The target is an Hpt domain-containing protein from Butyrivibrio.

Target sequence: MNEEFKNDLINWGVNWEEVKERLVGNEDLVEKFMLKFLKDPSMEQLQSGLESSNAEEAFQGAHALKGVASNLAMEGNGFLADVKEITEILRPGTMDGAMEVYDRIRPKYDELISILKKYAE

Starting nanobody, numbered sequentially rather than by an antibody scheme: QVQLQESGGGLVQAGGSLRLSCAASGYSLSSFNMAWYRQAPGKEREFVAAILSTGFTYYADSVKGRFTISRDNAKNTVYLQMNSLKPEDTAVYYCAAADVLPEKGKLYWGQGTQVTVSS

Predicted structure:
């Protein structure tokens, strides 16, 4: 595990001990799955659903993002909480209040992606 | 609580094979990420192989191509097939389980099974 990468993830708000235990105590496995998140389509699906006013598509994206972010302990100083919140807003098929939560999610997500891209080379 | 019971260890000559089993009770392993670790005398416990609840497998470089991890969810059991064994593989082998459900993970350990590879 690259220690600089680990520190950047911790500073962003990954709960390191939780994800390490969930991935059977293997930090190289944590690194592998963090980098794999670069290819995860969930945020794009959430964004596309919101932009097209398709609450079901947006919900599917949010729900998938919640699953991946939860598994990787991406707490993110409120990121995971906001993803859970938007998932529950979208679940009944309404978009009321979803964009406000999305606007909190997006910059935290972009920061995480920037970290991942730095170490993906 | 998940209880893990390893079996299949023993004495084997270099170049030989063994199959370790890890049977679980208490909970279904289908929602667990599973691993094998090993510890040689005087050394720290080291990772050997993992199989995630999704079926994804991952191996330590030292065992790639020789060891295969697999799972049988119907039997609630994880296996480690160990081929082309070397004296350096001599260790106590431990099964480990991490529950991905509920959301908070907890790492459980078996008691270990001894593998001894003679030259």
């Amino acid at each position: 595990m690259n220690e600089e990468f680990k520190n950047d993830l911790i500073n962003w708000g990954v709960n390191w001990e939780e994800v390490k235990e969930r991935l059977v105590g293997n930090e190289d496995l944590v690194e592998k799955f963090m980098l794999k998140f670069l290819k995860d389509p969930s945020m794009e699906q959430l964004q596309s659903g919101l932009e097209s006013s398709n609450a079901e598509e947006a919900f599917q994206g949010a729900h998938a993002l919640k699953g991946v972010a939860s598994n990787l302990a991406m707490e993110g100083n409120g990121f995971l909480a906001d993803v859970k919140e938007i998932t529950e807003i979208l679940r009944p098929g309404t978009m009321d209040g979803a964009m406000e939560v999305y606007d909190r999610i997006r910059p935290k997500y972009d920061e995480l992606i920037s970290i991942l891209k730095k170490y993906a080379e | 609580q998940v209880q893990l019971q390893e079996s299949g260890g023993g004495l084997v000559q270099a170049g030989g094979s063994l199959r370790l089993s890890c049977a679980a009770s208490g909970y279904s392993l289908s929602s667990f990420n599973m691993a094998w670790y090993r510890q040689a005398p005087g050394k720290e416990r080291e990772f050997v192989a993992a199989i995630l609840s999704t079926g994804f497998t991952y191996y330590a470089d030292s065992v790639k191509g020789r060891f295969t991890i697999s799972r049988d969810n119907a039997k609630n059991t994880v296996y480690l097939q160990m081929n082309s064994l070397k004296p350096e593989d001599t260790a106590v082998y431990y099964c480990a389980a991490a529950d991905v459900l509920p959301e908070k993970g907890k790492l459980y350990w078996g008691q270990g099974t001894q593998v001894t590879v003679s030259s």

Every structure and binding outcome here is a prediction from a modeled interface, not a measurement.

## Candidate 1: Gly105Trp

What does Gly105Trp, in the binder's CDR3 loop, do to affinity for the target?

Result: It leaves predicted affinity about where it was. Glycine only grazes the target's Glu21, while tryptophan lies against Glu17, Glu18 and Glu21. Covering more of this acidic patch brings no clear benefit, so the starting design stays.

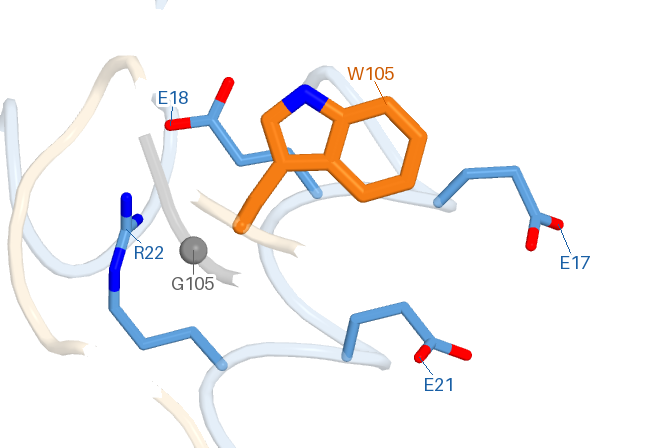
Gly105Trp, with the old residue in gray, the new side chain in orange and target residues Glu17, Glu18, Glu21 and Arg22 in blue. Only one of the repeated predictions is pictured each time, with dashes for its possible hydrogen bonds; the description keeps to bonds found in a majority of the models.

## Candidate 2: Gly105Ala

Should Gly105Ala, at the same position, bind worse than the best design so far?

Result: No, it is predicted to bind better, and the swap is kept. Alanine only brushes the target's Glu18, Glu21 and Arg22, so contacts hardly explain the gain. It may steady a flexible loop without the bulk that could have offset that benefit for tryptophan.

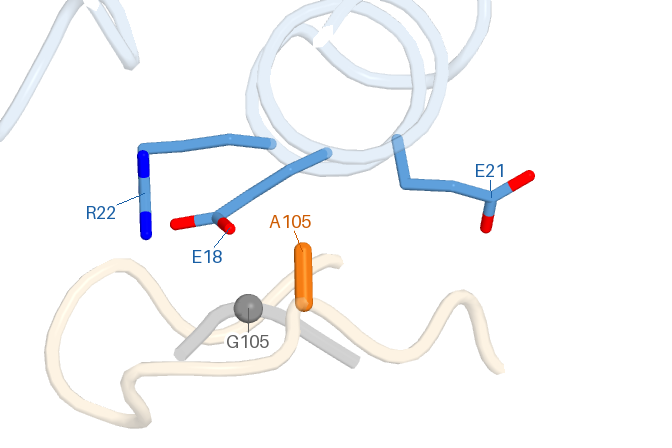
Gly105Ala beside target residues Glu18, Glu21 and Arg22.

## Candidate 3: Met34Gln

Is Met34Gln, in CDR1, an upgrade?

Result: No, more of a sidegrade in the model. Methionine and the more polar glutamine both make only glancing contact with the target's Val24, which suggests this side chain contributes little to the interface. Met34 stays.

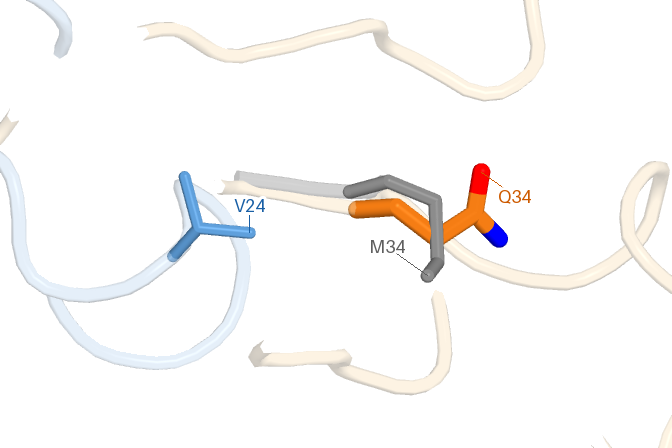
Met34Gln near the target's Val24.

## Candidate 4: Asn33Ile

Would Asn33Ile, also in CDR1, bind better or worse than the best design so far?

Result: Far worse, by prediction. Asparagine hydrogen-bonds to the backbone of the target's Arg22. Isoleucine's side chain cannot, and instead rests against Arg22 and Asn71 as the binder shifts.

The binder's Ala35 loses its packing with target Val24, and binder Tyr37 trades its hydrogen bond to that residue for packing. Binder Phe47 moves from target Asn26 to Leu29, and binder Ala50 meets target Phe33. These greasy contacts apparently cannot replace what is lost.

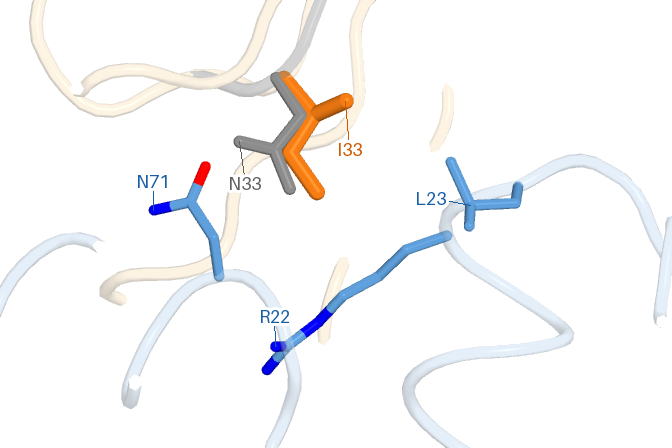
Asn33Ile with target residues Arg22, Leu23 and Asn71, the old binder overlaid on the new pose.

## Candidate 5: Asn33Tyr

What does Asn33Tyr do to affinity?

Result: It sharply reduces predicted affinity. The model finds no reliable placement for the binder, so new contacts cannot be assigned. Tyrosine can donate a hydrogen bond, but probably reaches too far to reproduce asparagine's link to the target's Arg22.

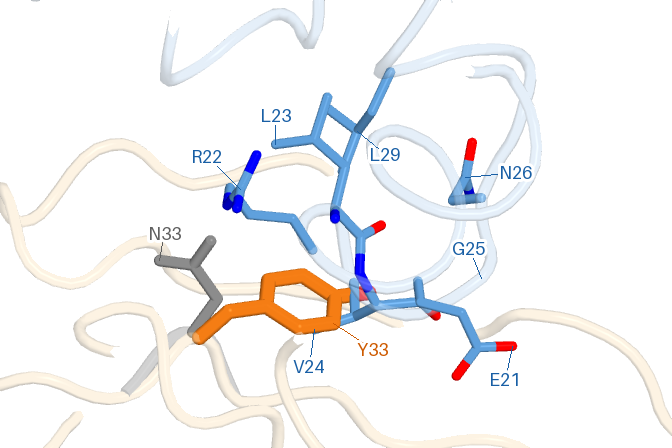
Asn33Tyr overlaid on the earlier design's pose, near target residues Glu21 through Asn26 and Leu29.

## Candidate 6: Leu52Phe

Should we expect Leu52Phe, in CDR2, to weaken binding?

Result: Yes, it is predicted to bind worse than the best design so far. Leucine sits against the target's Phe33, and phenylalanine reaches Leu23 and Leu29 as well. The added contacts do not explain the loss, though a rigid ring may fit this hydrophobic patch less comfortably.

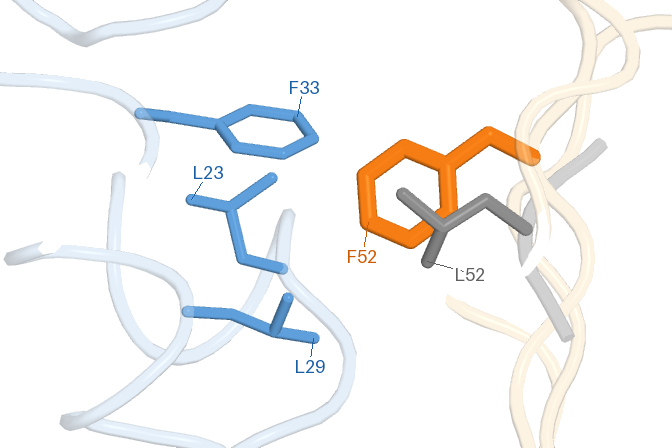
Leu52Phe among target residues Leu23, Leu29 and Phe33.

## Candidate 7: Leu107Val

Is Leu107Val, in CDR3, an upgrade?

Result: No, a predicted downgrade. Leucine contacts the target's Val24, whereas the shorter valine leans on Glu21. The binder's Glu103 gains a backbone hydrogen bond to target Arg22 and a salt bridge to Lys84, and the backbone of binder Ala105 bonds to target Glu18. Losing the hydrophobic contact seems to outweigh all of this.

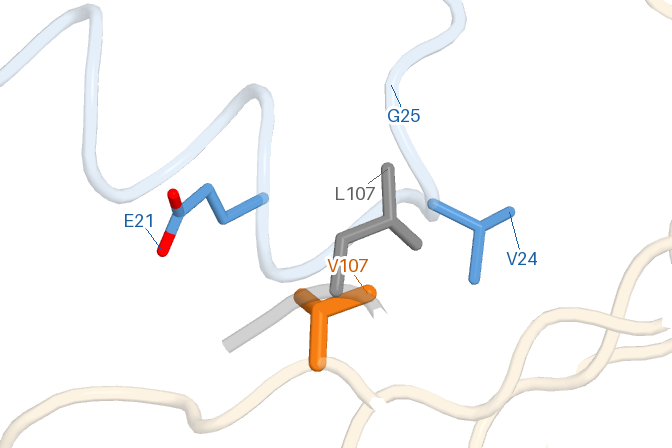
Leu107Val beside target residues Glu21, Val24 and Gly25.

## Candidate 8: Glu103Gln

Would Glu103Gln, which removes a charge from CDR3, bind better or worse?

Result: Neither; predicted binding is about the same. Glutamate only skims the target's Glu18 and Arg22 in the best design so far, so there is probably little to lose. Glutamine makes no lasting contact, while binder Leu107 picks up packing with target Glu21. Glu103 stays.

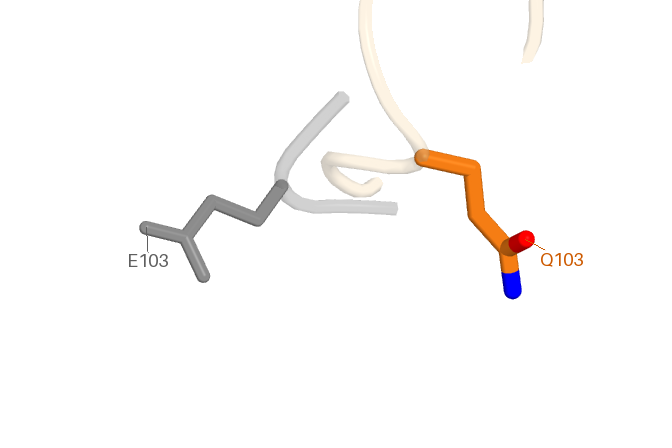
Glu103Gln with the old binder overlaid on the new pose and no target residue close enough to draw.

## Candidate 9: Phe56Tyr

What does Phe56Tyr, in CDR2, do to affinity?

Result: It leaves computed affinity essentially alone. Either ring lies against the target's Lys32 and Phe33, and the added hydroxyl makes no new contact. The swap is not carried forward.

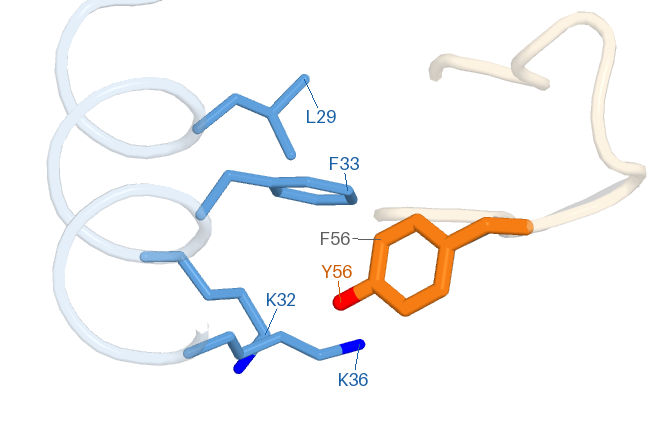
Phe56Tyr with target residues Leu29, Lys32, Phe33 and Lys36.

## Candidate 10: Leu52Tyr

Should Leu52Tyr bind worse than the best design so far?

Result: Yes, it is predicted to bind far worse. Tyrosine hydrogen-bonds to the backbone of the target's Leu23 and presses against Leu23 and Leu29, but gives up leucine's contact with Phe33. The binder's Phe56 also loses target Lys32.

New backbone hydrogen bonds from binder Glu103 and Ala105 to target Arg22 and Glu18, respectively, do not rescue it. Together with Leu52Phe, this suggests that aromatic rings are too bulky here.

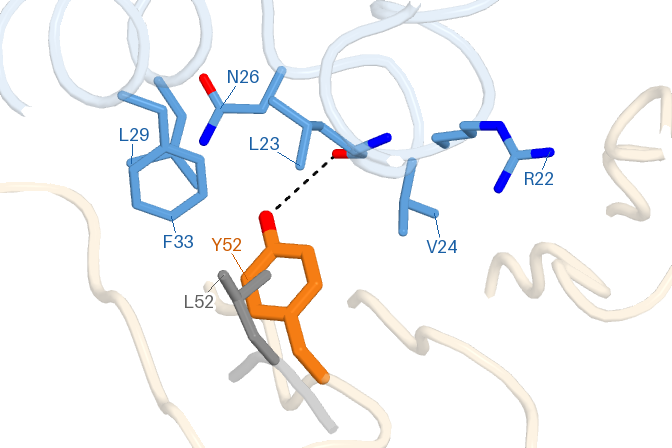
Leu52Tyr among target residues including Leu23, Leu29 and Phe33.

## Candidate 11: Leu107Ser

Is Leu107Ser an upgrade?

Result: No, the model makes it a downgrade. Serine contacts the target's Glu21 and hydrogen-bonds to it through side chain and backbone, while the backbone of binder Ala105 bonds to target Glu18. As with valine, however, packing against target Val24 disappears, strengthening the case that leucine's hydrophobic reach matters.

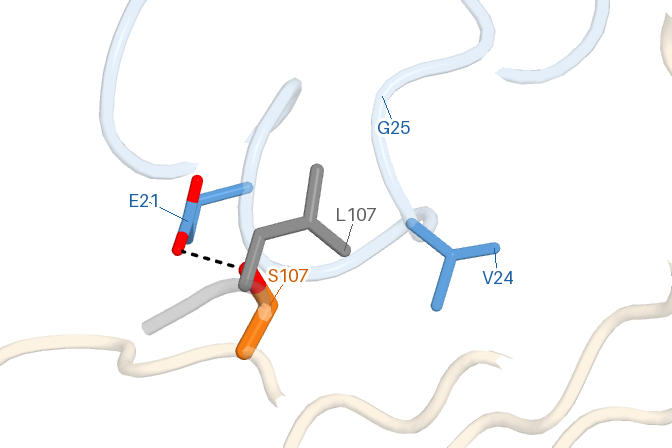
Leu107Ser beside target residues Glu21, Val24 and Gly25.

## Candidate 12: Asn33Trp

Would Asn33Trp bind better or worse than the best design so far?

Result: Much worse, according to the prediction. The hydrogen bond to the backbone of target Arg22 is gone, and the binder adopts a different pose with tryptophan against target Asn71. The large ring system probably cannot fit where asparagine sits.

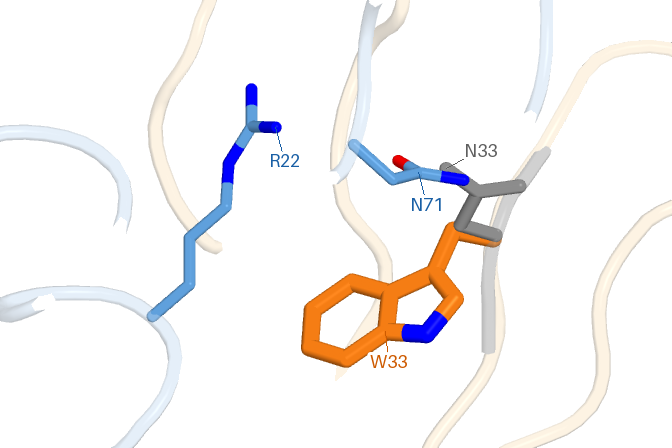
Asn33Trp with target residues Arg22 and Asn71, the old binder overlaid on the new pose.

## Candidate 13: Asn33Asp

What does Asn33Asp do to affinity?

Result: It greatly reduces predicted affinity, and no dependable pose emerges. Aspartate is nearly the same shape as asparagine, but carries a negative charge and lacks the amide's hydrogen-bond donor. Size alone therefore seems insufficient: reaching the backbone of target Arg22 likely takes a compact donor.

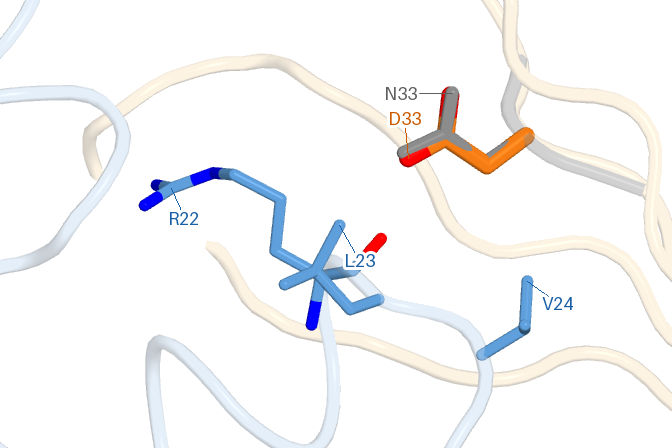
Asn33Asp overlaid on the earlier design's pose, near target residues Arg22, Leu23 and Val24.

## Candidate 14: Ala98Val

Should Ala98Val, in CDR3, bind worse than the best design so far?

Result: No, it is expected to bind better, and it is kept alongside Gly105Ala. Alanine contacts the target's Arg22 and Val24. Valine settles against Glu21 and Arg22, where its extra methyl groups may suit the nonpolar stems of those charged side chains.

Binder Glu103 gains a backbone hydrogen bond to target Arg22 and a salt bridge to Lys84, and the backbone of binder Ala105 bonds to target Glu18. These same links appear with the unfavorable Leu107Val, so they do not guarantee a gain.

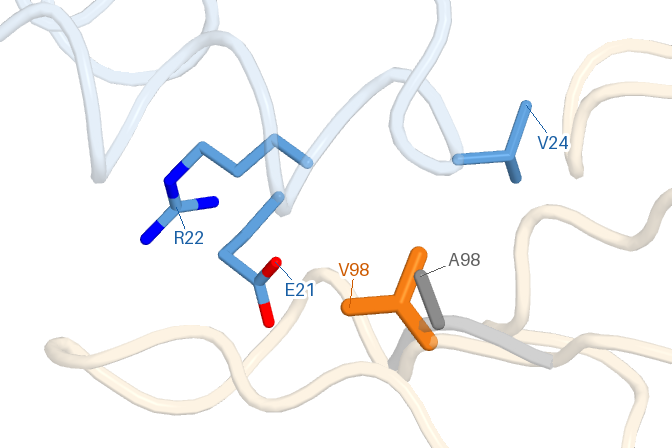
Ala98Val with target residues Glu21, Arg22 and Val24.

## Candidate 15: Phe56Tyr with Val98

Is Phe56Tyr an upgrade now that the binder carries Val98?

Result: No, it is again a predicted sidegrade. Tyrosine keeps the contact with the target's Phe33 but drops Lys32, and binder Tyr37 loses its hydrogen bond to the backbone of target Gly25. Those losses carry no clear cost here, and Phe56 stays.

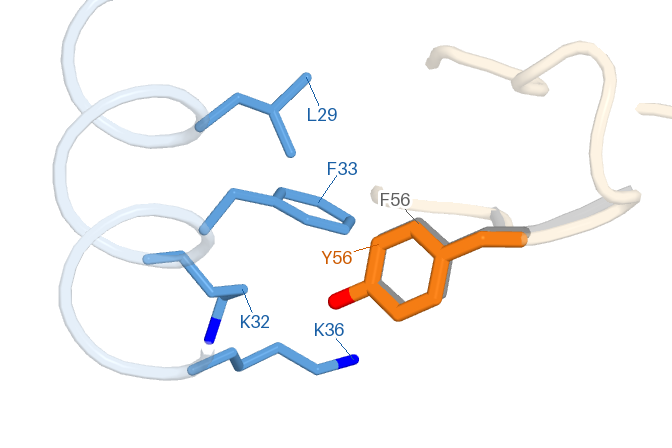
Phe56Tyr near target residues Leu29, Lys32, Phe33 and Lys36.

## Candidate 16: Val100Trp

Would Val100Trp, in CDR3, bind better or worse than the best design so far?

Result: Far worse in the model. Both residues hydrogen-bond through their backbone to the target's Arg22, and tryptophan adds packing against Asn71. The contacts do not account for so large a drop, though the bulky ring might strain the loop.

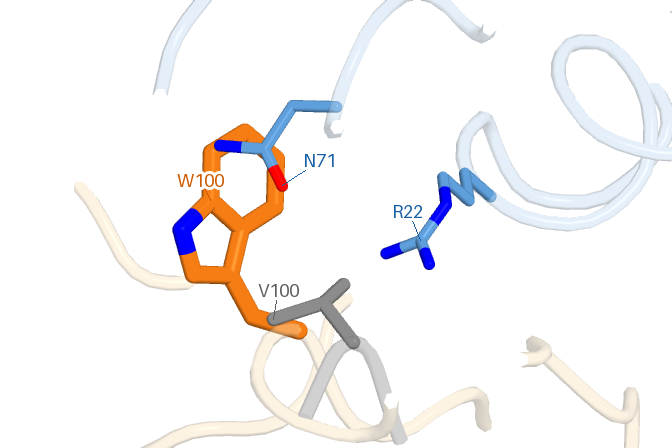
Val100Trp beside target residues Arg22 and Asn71.

## Candidate 17: Ala35Met

What does Ala35Met, in CDR1, do to affinity?

Result: It reduces predicted affinity steeply. Alanine nestles against the target's Val24, while methionine only grazes Arg22 and Leu23 in a shifted pose. Binder Asn33 leaves the backbone of target Arg22 to bond and pack with Asn71. Binder Tyr37 loses its hydrogen bonds to target Val24 and Gly25, resting against Val24 instead. The longer side chain likely pushes these partners out of alignment.

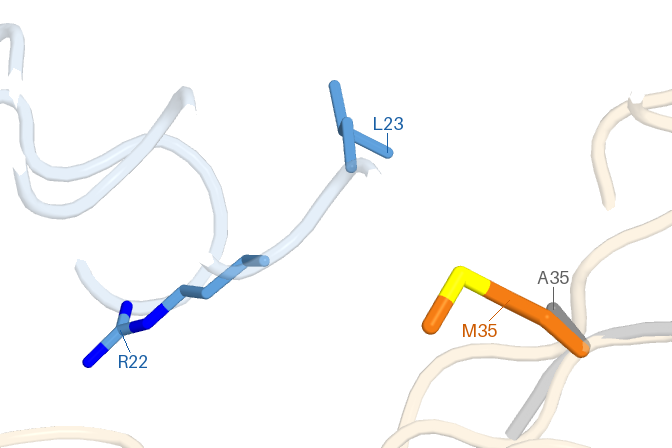
Ala35Met with target residues Arg22 and Leu23, the old binder overlaid on the new pose.

## Candidate 18: Val98Lys

Should Val98Lys bind worse than the best design so far?

Result: Yes, far worse by prediction. Valine fits against the target's Glu21 and Arg22, but with lysine the model cannot place the binder with confidence. Although lysine could in principle pair with Glu21, it may be too long for the space or be repelled by Arg22.

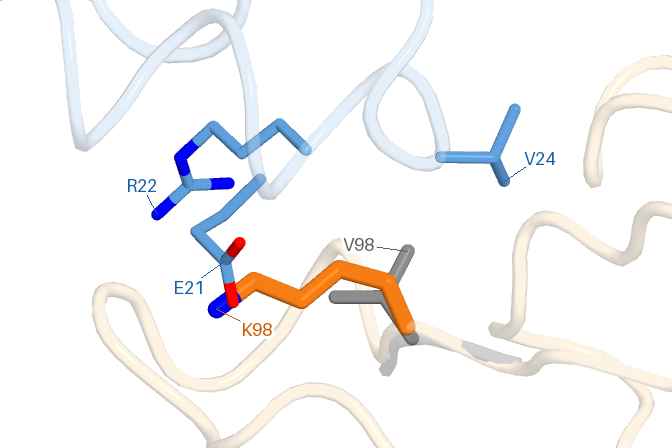
Val98Lys overlaid on the earlier design's pose, near target residues Glu21, Arg22 and Val24.

## What this target wants from a binder

The best design overall is Ala98Val/Gly105Ala. It is predicted to bind far better than the starting nanobody, and its interface is modeled with confidence.

Final sequence: QVQLQESGGGLVQAGGSLRLSCAASGYSLSSFNMAWYRQAPGKEREFVAAILSTGFTYYADSVKGRFTISRDNAKNTVYLQMNSLKPEDTAVYYCAAVDVLPEKAKLYWGQGTQVTVSS

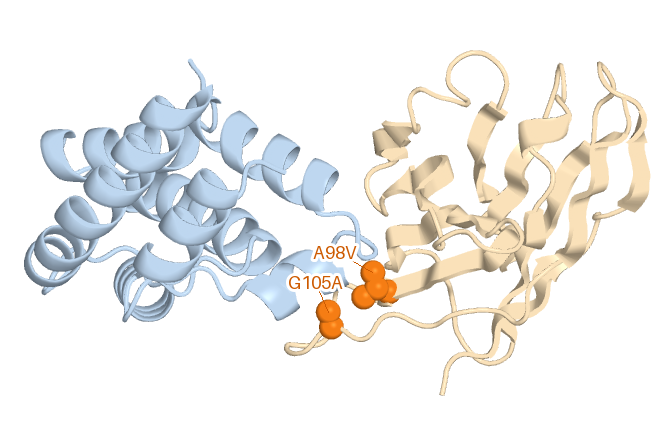
The final complex, with the target in pale blue, the binder in pale orange and the Ala98Val/Gly105Ala side chains as orange spheres.

The predictions favor a binder that fits closely around the target's Glu21 to Asn26 stretch and hydrogen-bonds to its backbone. Binder Asn33 supplies a compact, neutral donor for target Arg22, and the framework's Tyr37 bonds to target Val24 and Gly25, with binder Phe47 against target Asn26. Target Val24 appears best served by a small alanine at binder position 35 and a full-length leucine at 107.

In CDR2, the predictions favor leucine at 52 against the target's Phe33. Either phenylalanine or tyrosine serves at 56, while binder Tyr58, never varied, covers target Leu29 and Lys32. In CDR3, they favor modest nonpolar side chains: valine at 98 and 100, and alanine at 105. That loop's backbone bonds to target Glu18, Glu21 and Arg22, and its Glu103 pairs with target Lys84.

The swaps to avoid, by these predictions, replace Asn33, add bulk at 35 or 100, put a ring at 52, shorten 107 or bring lysine to 98. Extra contacts alone are a poor guide, and the modeled gains come from small additions that preserve the core interface.